Student: The target is a response regulator from Pleurocapsa sp. PCC 7319.

Target sequence: MINSILVVEDNEELQLLYKLVLELAGYQVATVNNEINILDFVEKIRPQLILMDTMMSGINGLQISRKIKENFDNRSLPVLLVSAINGIKDRQLADSKADSIIYKPFNPNDLTSQVKKLISH

Starting nanobody: QVQLVESGGGLVQAGGSLRLSCAVSGRTSDVKQVGWFRQAPGKEREFVATIQWDSGSALYADSVKGRFTISRDTAKNMVFLQMNSLKIEDTALYYCAVTDEILLQNVDNLGLYDYWGQGTQVTVSS

Tutor: All structures and effects here come from computation, not from experiment.

Student: Numbering each chain sequentially, the first design mutates the binder from V to I at position 31 and S to T at position 57. V31 has no steady contact, and S57 hydrogen-bonds to target D90. What happens?

Tutor: Computed binding goes down sharply, and no reliable pose emerges to explain why. The starting nanobody remains the parent sequence.

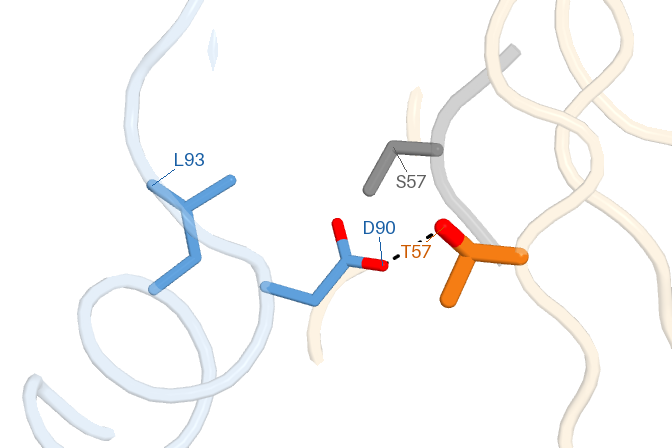
S to T at position 57 near target D90 and L93, with the old side chain gray, the new one orange and target residues blue. Each close-up shows one of several predicted models, with close polar atoms joined by dashes; the text counts only contacts that most of the models share.

Student: Next come A to Q at position 58 and L to Y at position 104. A58 grazes target D90, while L104 packs against target L93 and A98 through I101.

Tutor: Computed binding falls steeply, again without a dependable pose. Tyrosine may be too bulky for leucine's site.

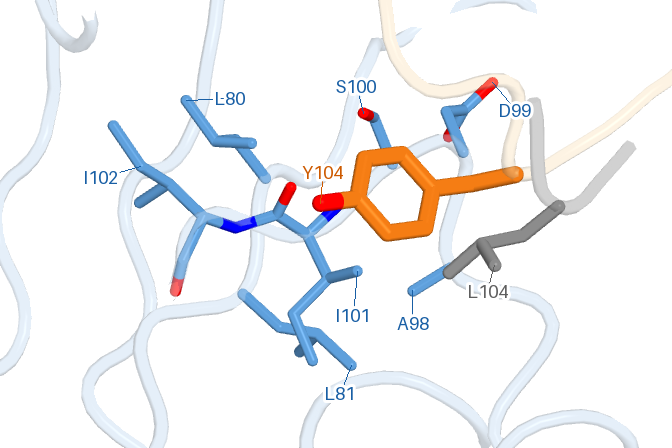
L to Y at position 104, overlaid on the earlier pose, with target L81 and A98 through I102.

Student: What about K to R at position 32 and L to V at position 112? K32 brushes target D110, and L112 rests on target H121.

Tutor: Computed binding goes down. Arginine forms a salt bridge with target D110, but valine hardly reaches H121. The lost packing may outweigh the new charge pair.

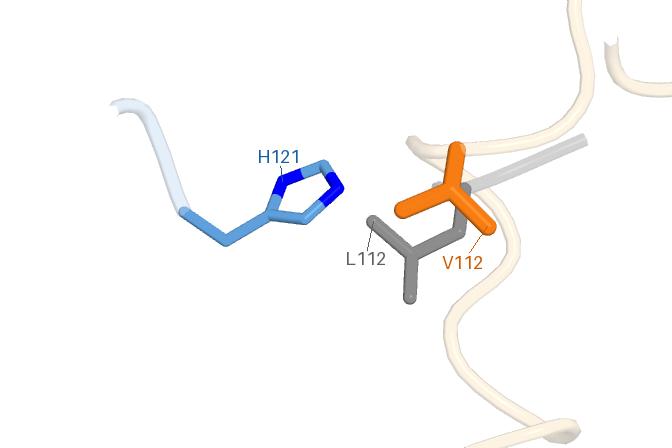
L to V at position 112 beside target H121.

Student: And S to T at position 57 with E to M at position 101? S57 bonds to target D90; E101 lies against target K117 and hydrogen-bonds to H121.

Tutor: Computed binding goes up greatly, making this the parent sequence. Threonine keeps the bond, and methionine packs against target Q114, K117 and L118. Binder I102 and Q105 gain backbone bonds to target I101 and D99, although binder Q52 and S55 lose contacts with target Y103. A flexible hydrophobic chain probably suits that helix surface, but neither mutation is tested alone.

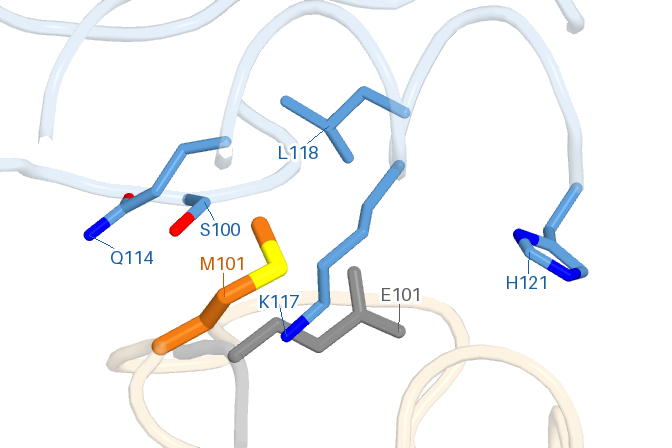
E to M at position 101 with target Q114, K117, L118 and H121.

Student: Now take M to E at position 101, against that helix, and Q to H at position 105, which contacts target K97, A98 and D99.

Tutor: Computed binding drops heavily, leaving no trustworthy pose. Losing methionine's packing is a plausible cause, though histidine may contribute.

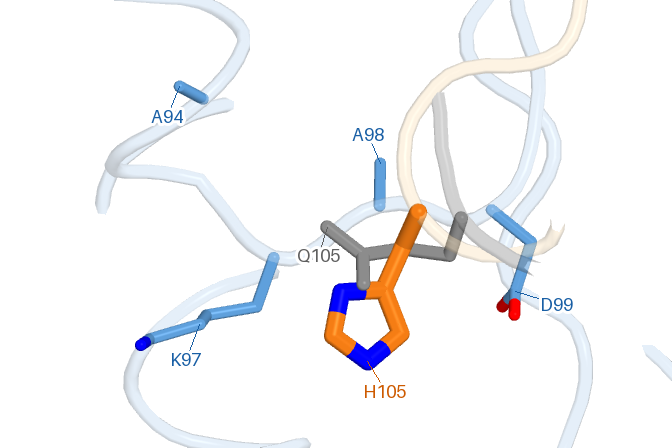
Q to H at position 105 near target K97, A98 and D99.

Student: How about L to I at position 103 and L to R at position 104? Binder L103 only skims target D99 and S100, while L104 sits between target L93 and I101.

Tutor: Computed binding goes far down. Arginine reaches target D90 for a salt bridge but gives up packing along A98 through I101, apparently a poor exchange.

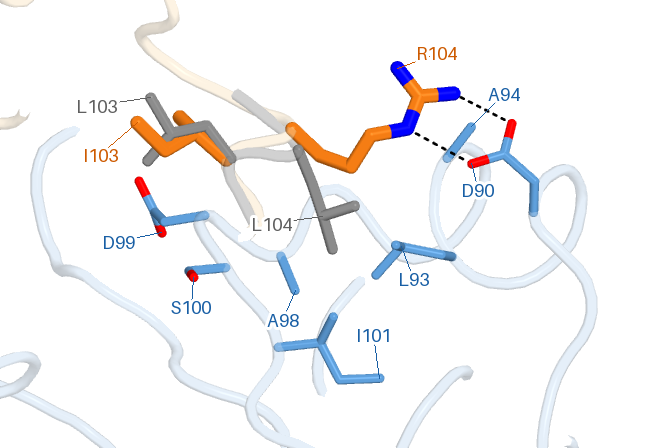
L to R at position 104 and L to I at position 103, with target D90, L93 and A98 through I101.

Student: Next are I to M at position 102, which packs against target I101 and Y103, and Q to R at position 105, on the target's K97 to D99 loop.

Tutor: Computed binding declines. Methionine loses the packing and backbone bond with target I101. Arginine pairs with target D99 but approaches positively charged K69. Either cost could matter.

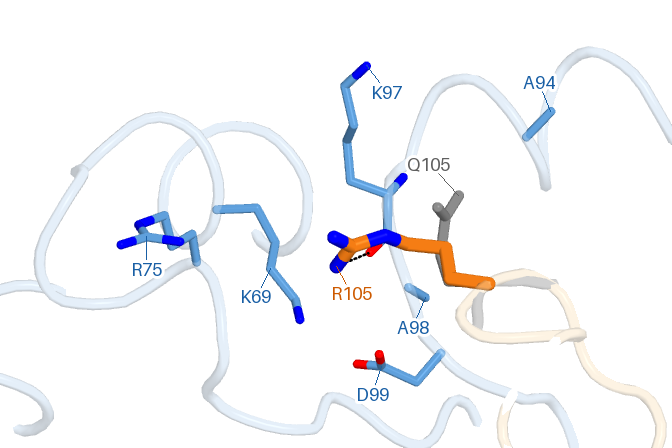
Q to R at position 105 with target K69, K97 and D99.

Student: What of L to K at position 103, lightly touching target D99 and S100, with L to F at position 104, nestled by target L93 and A98?

Tutor: There is a large fall in computed binding. Lysine makes only glancing contacts, phenylalanine loses target A98, and binder Q105 loses its backbone bond. The ring may displace the loop.

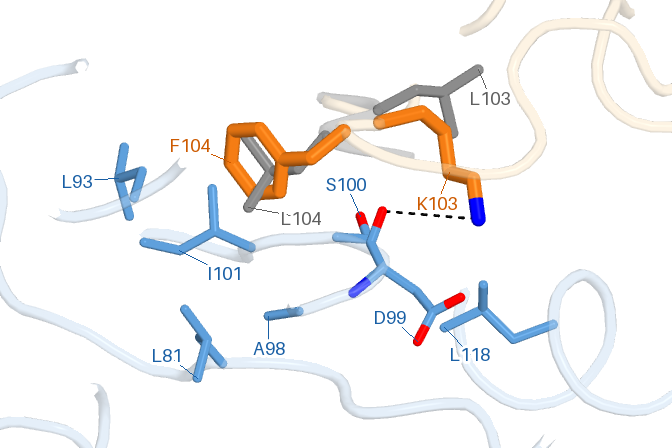
L to F at position 104 and L to K at position 103, with target L93, A98 through I101, and L118.

Student: Then I to D at position 102 and N to Y at position 109? I102 lies along target I101, and N109 bonds to the backbone of target H121.

Tutor: Computed binding plunges. Both residues land elsewhere, aspartate near target F41 and tyrosine against target Q28, V29, A30 and I45. A charge probably fits isoleucine's hydrophobic site poorly.

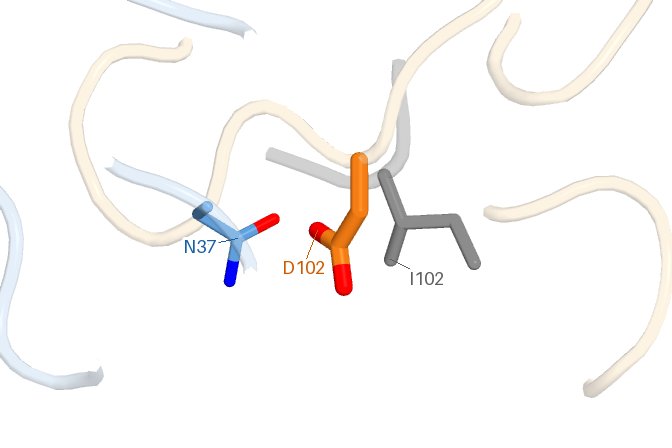
I to D at position 102 near target N37, with the old binder overlaid on the new pose.

Student: Consider L to Y at position 103, skimming target D99 and S100, and L to D at position 112, resting on target K117 and H121.

Tutor: Computed binding goes down a long way. Aspartate bonds to target H121 but no longer packs against K117, and tyrosine touches little. Two bonds to target D99 vanish, suggesting a loosened loop.

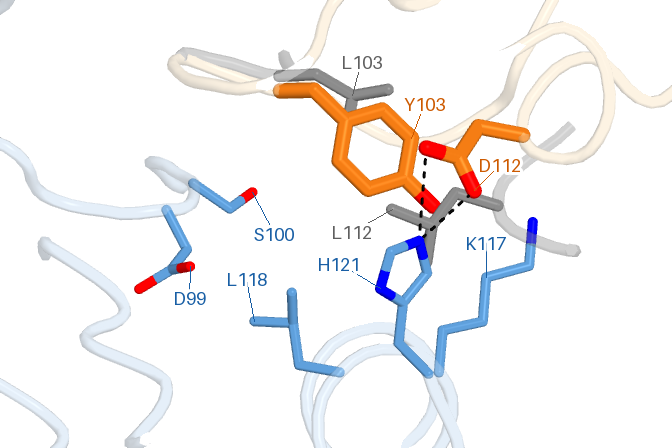
L to Y at position 103 and L to D at position 112, with target D99, K117 and H121.

Student: What if L to F at position 104, beside target A98, accompanies N to V at position 106, which hydrogen-bonds to target D99?

Tutor: Computed binding goes down. Phenylalanine misses target A98, and valine touches D99 without bonding to it. Both losses may count.

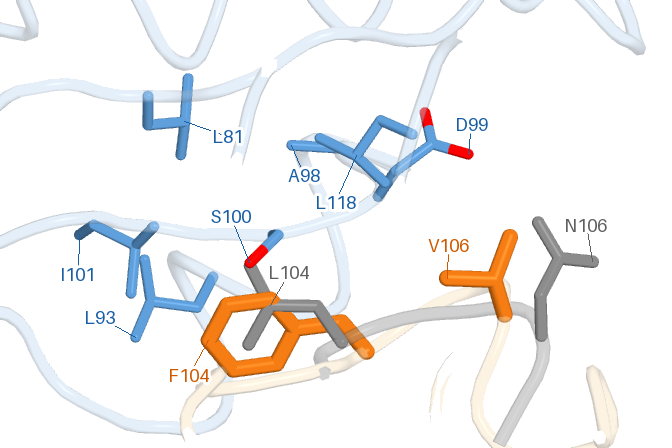
L to F at position 104 and N to V at position 106, with target L93 and A98 through I101.

Student: And T to N at position 99, grazing target K117, with L to D at position 104, between target L93 and I101?

Tutor: Computed binding sinks sharply, with no credible pose. Burying a charge among hydrophobic side chains is probably costly.

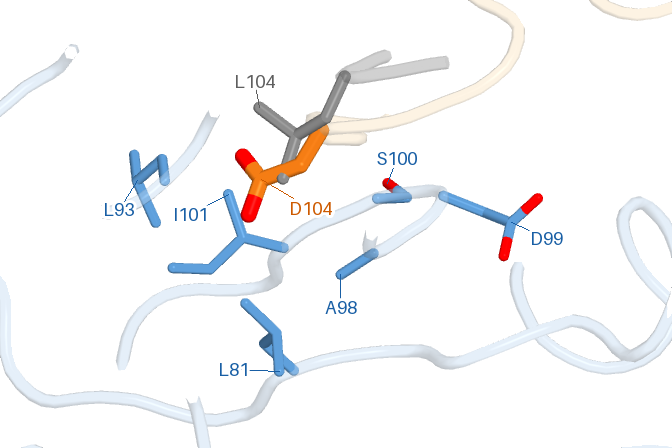
L to D at position 104, overlaid on the earlier pose, with target L81, L93 and I101.

Student: Next, T to Q at position 99, near target K117, and N to L at position 109, bonded to target H121?

Tutor: Computed binding is much lower. Both new residues make only faint contact, the pose shifts, and bonds to target D99 and Q114 disappear. Asparagine's hydrogen bond may help position the loop.

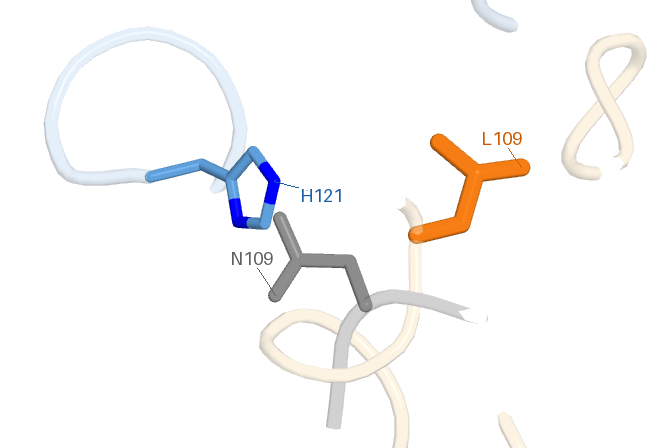
N to L at position 109 beside target H121.

Student: How does T to N at position 99, by target K117, fare with L to M at position 104, against target L93 and I101?

Tutor: Computed binding goes down steeply, although asparagine bonds to target K117 and methionine retains leucine's partners. Bonds lost elsewhere, to target D99, I101 and Q114, may explain what the local contacts do not.

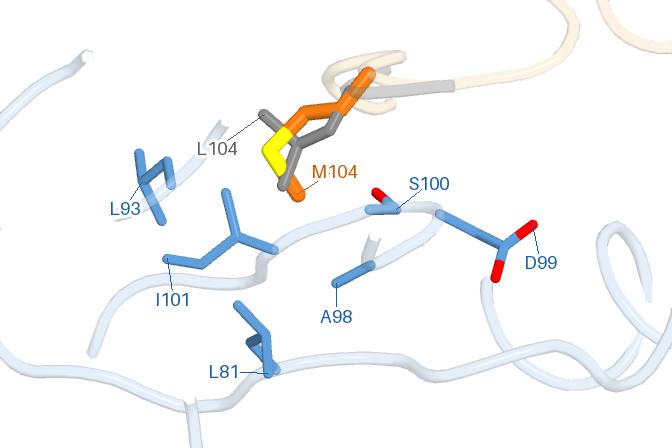
L to M at position 104 with target L93 and A98 through I101.

Student: What about L to H at position 103 and G to S at position 111? L103 brushes target D99 and S100, and G111 brushes target H121.

Tutor: Computed binding decreases. Histidine hardly touches the target, and serine has no stable contact. Binder Q52 and S55 regain target Y103, but three backbone bonds disappear, so peripheral residues may influence the loop's shape.

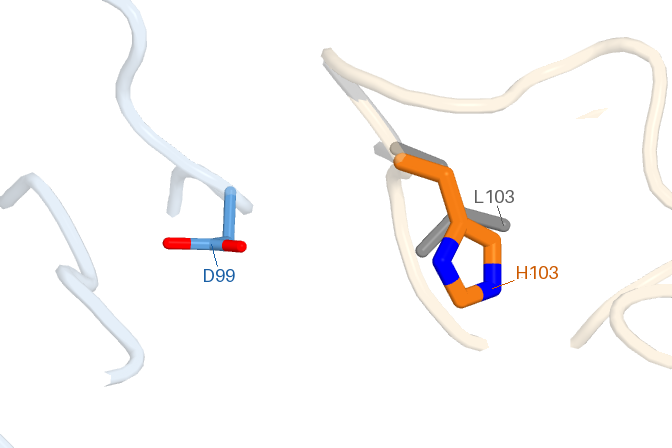
L to H at position 103 beside target D99.

Student: And L to F at position 104, by target A98, with N to A at position 106, bonded to target D99?

Tutor: Computed binding drops greatly. Phenylalanine loses target A98, alanine makes no lasting contact, and binder Q105 loses its backbone bond. The hold on target D99 seems to suffer.

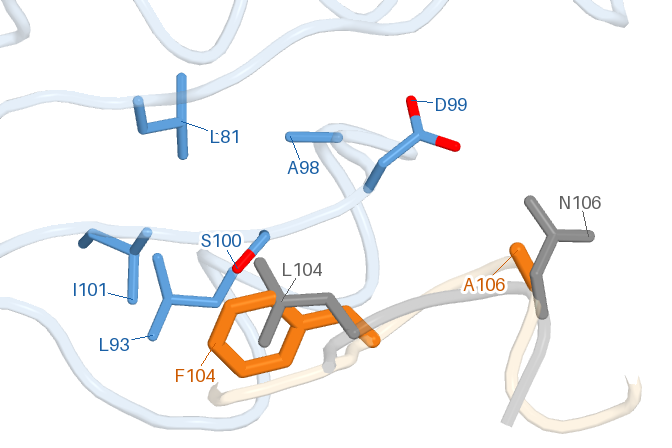
L to F at position 104 and N to A at position 106, with target L93, A98 and D99.

Student: Suppose the same L to F at position 104 joins I to V at position 102, which contacts target I101 and Y103.

Tutor: Computed binding goes down heavily. Valine no longer reaches target Y103, and phenylalanine again misses A98, so reduced packing is a likely reason.

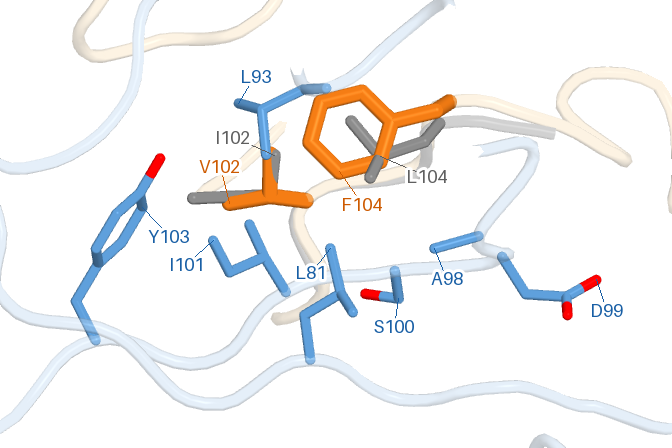
L to F at position 104 and I to V at position 102, with target A98, I101 and Y103.

Student: What about D to N at position 54, which has no steady contact, and N to S at position 106, bonded to target D99?

Tutor: Computed binding goes up, and both mutations enter the parent sequence. N54 stays off the target, while serine packs against target D99 and bonds to its backbone. Binder Q105 gains a backbone pairing with target A98. The small polar side chain may let the loop settle closer, though its effect is not isolated.

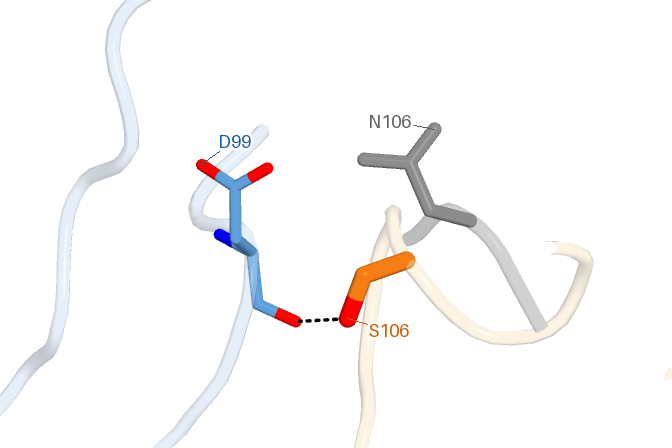
N to S at position 106 beside target D99.

Student: Which design is best overall?

Tutor: That one, with computed binding far above the start and a confidently predicted interface. It carries D to N at position 54, S to T at position 57, E to M at position 101 and N to S at position 106.

Final sequence: QVQLVESGGGLVQAGGSLRLSCAVSGRTSDVKQVGWFRQAPGKEREFVATIQWNSGTALYADSVKGRFTISRDTAKNMVFLQMNSLKIEDTALYYCAVTDMILLQSVDNLGLYDYWGQGTQVTVSS

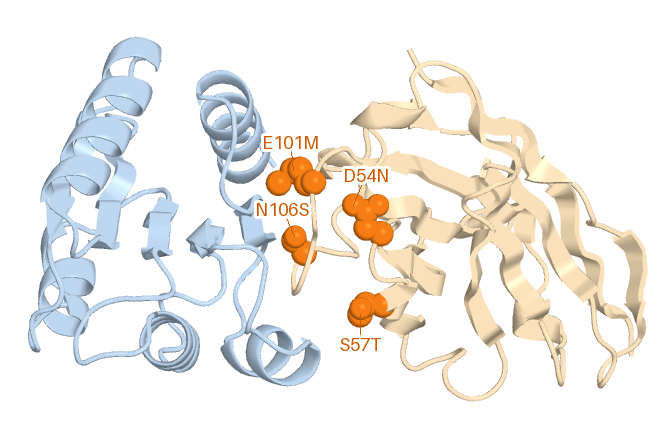
The final complex, with the target pale blue, the binder pale orange and side chains that differ from the start as orange spheres.

Student: So what does this target want from a binder?

Tutor: The predictions favor a CDR3 loop that bonds along the backbone of target A98 through I101 and presents well-fitted hydrophobic side chains. These are binder M101 and L112 against target K117 and L118, binder I102 against target I101 and Y103, and binder L104 between target L93 and I101.

Around them, they favor polar binder residues: Q105 and S106 at target A98 and D99, N109 at target H121, T57 at target D90, and acidic D100 and D114 pairing with target K117.

They disfavor charges at the hydrophobic positions, shorter side chains at 102 and 112, and every replacement tried for L104, even methionine. Since the mutations come in pairs, these individual preferences remain inferences.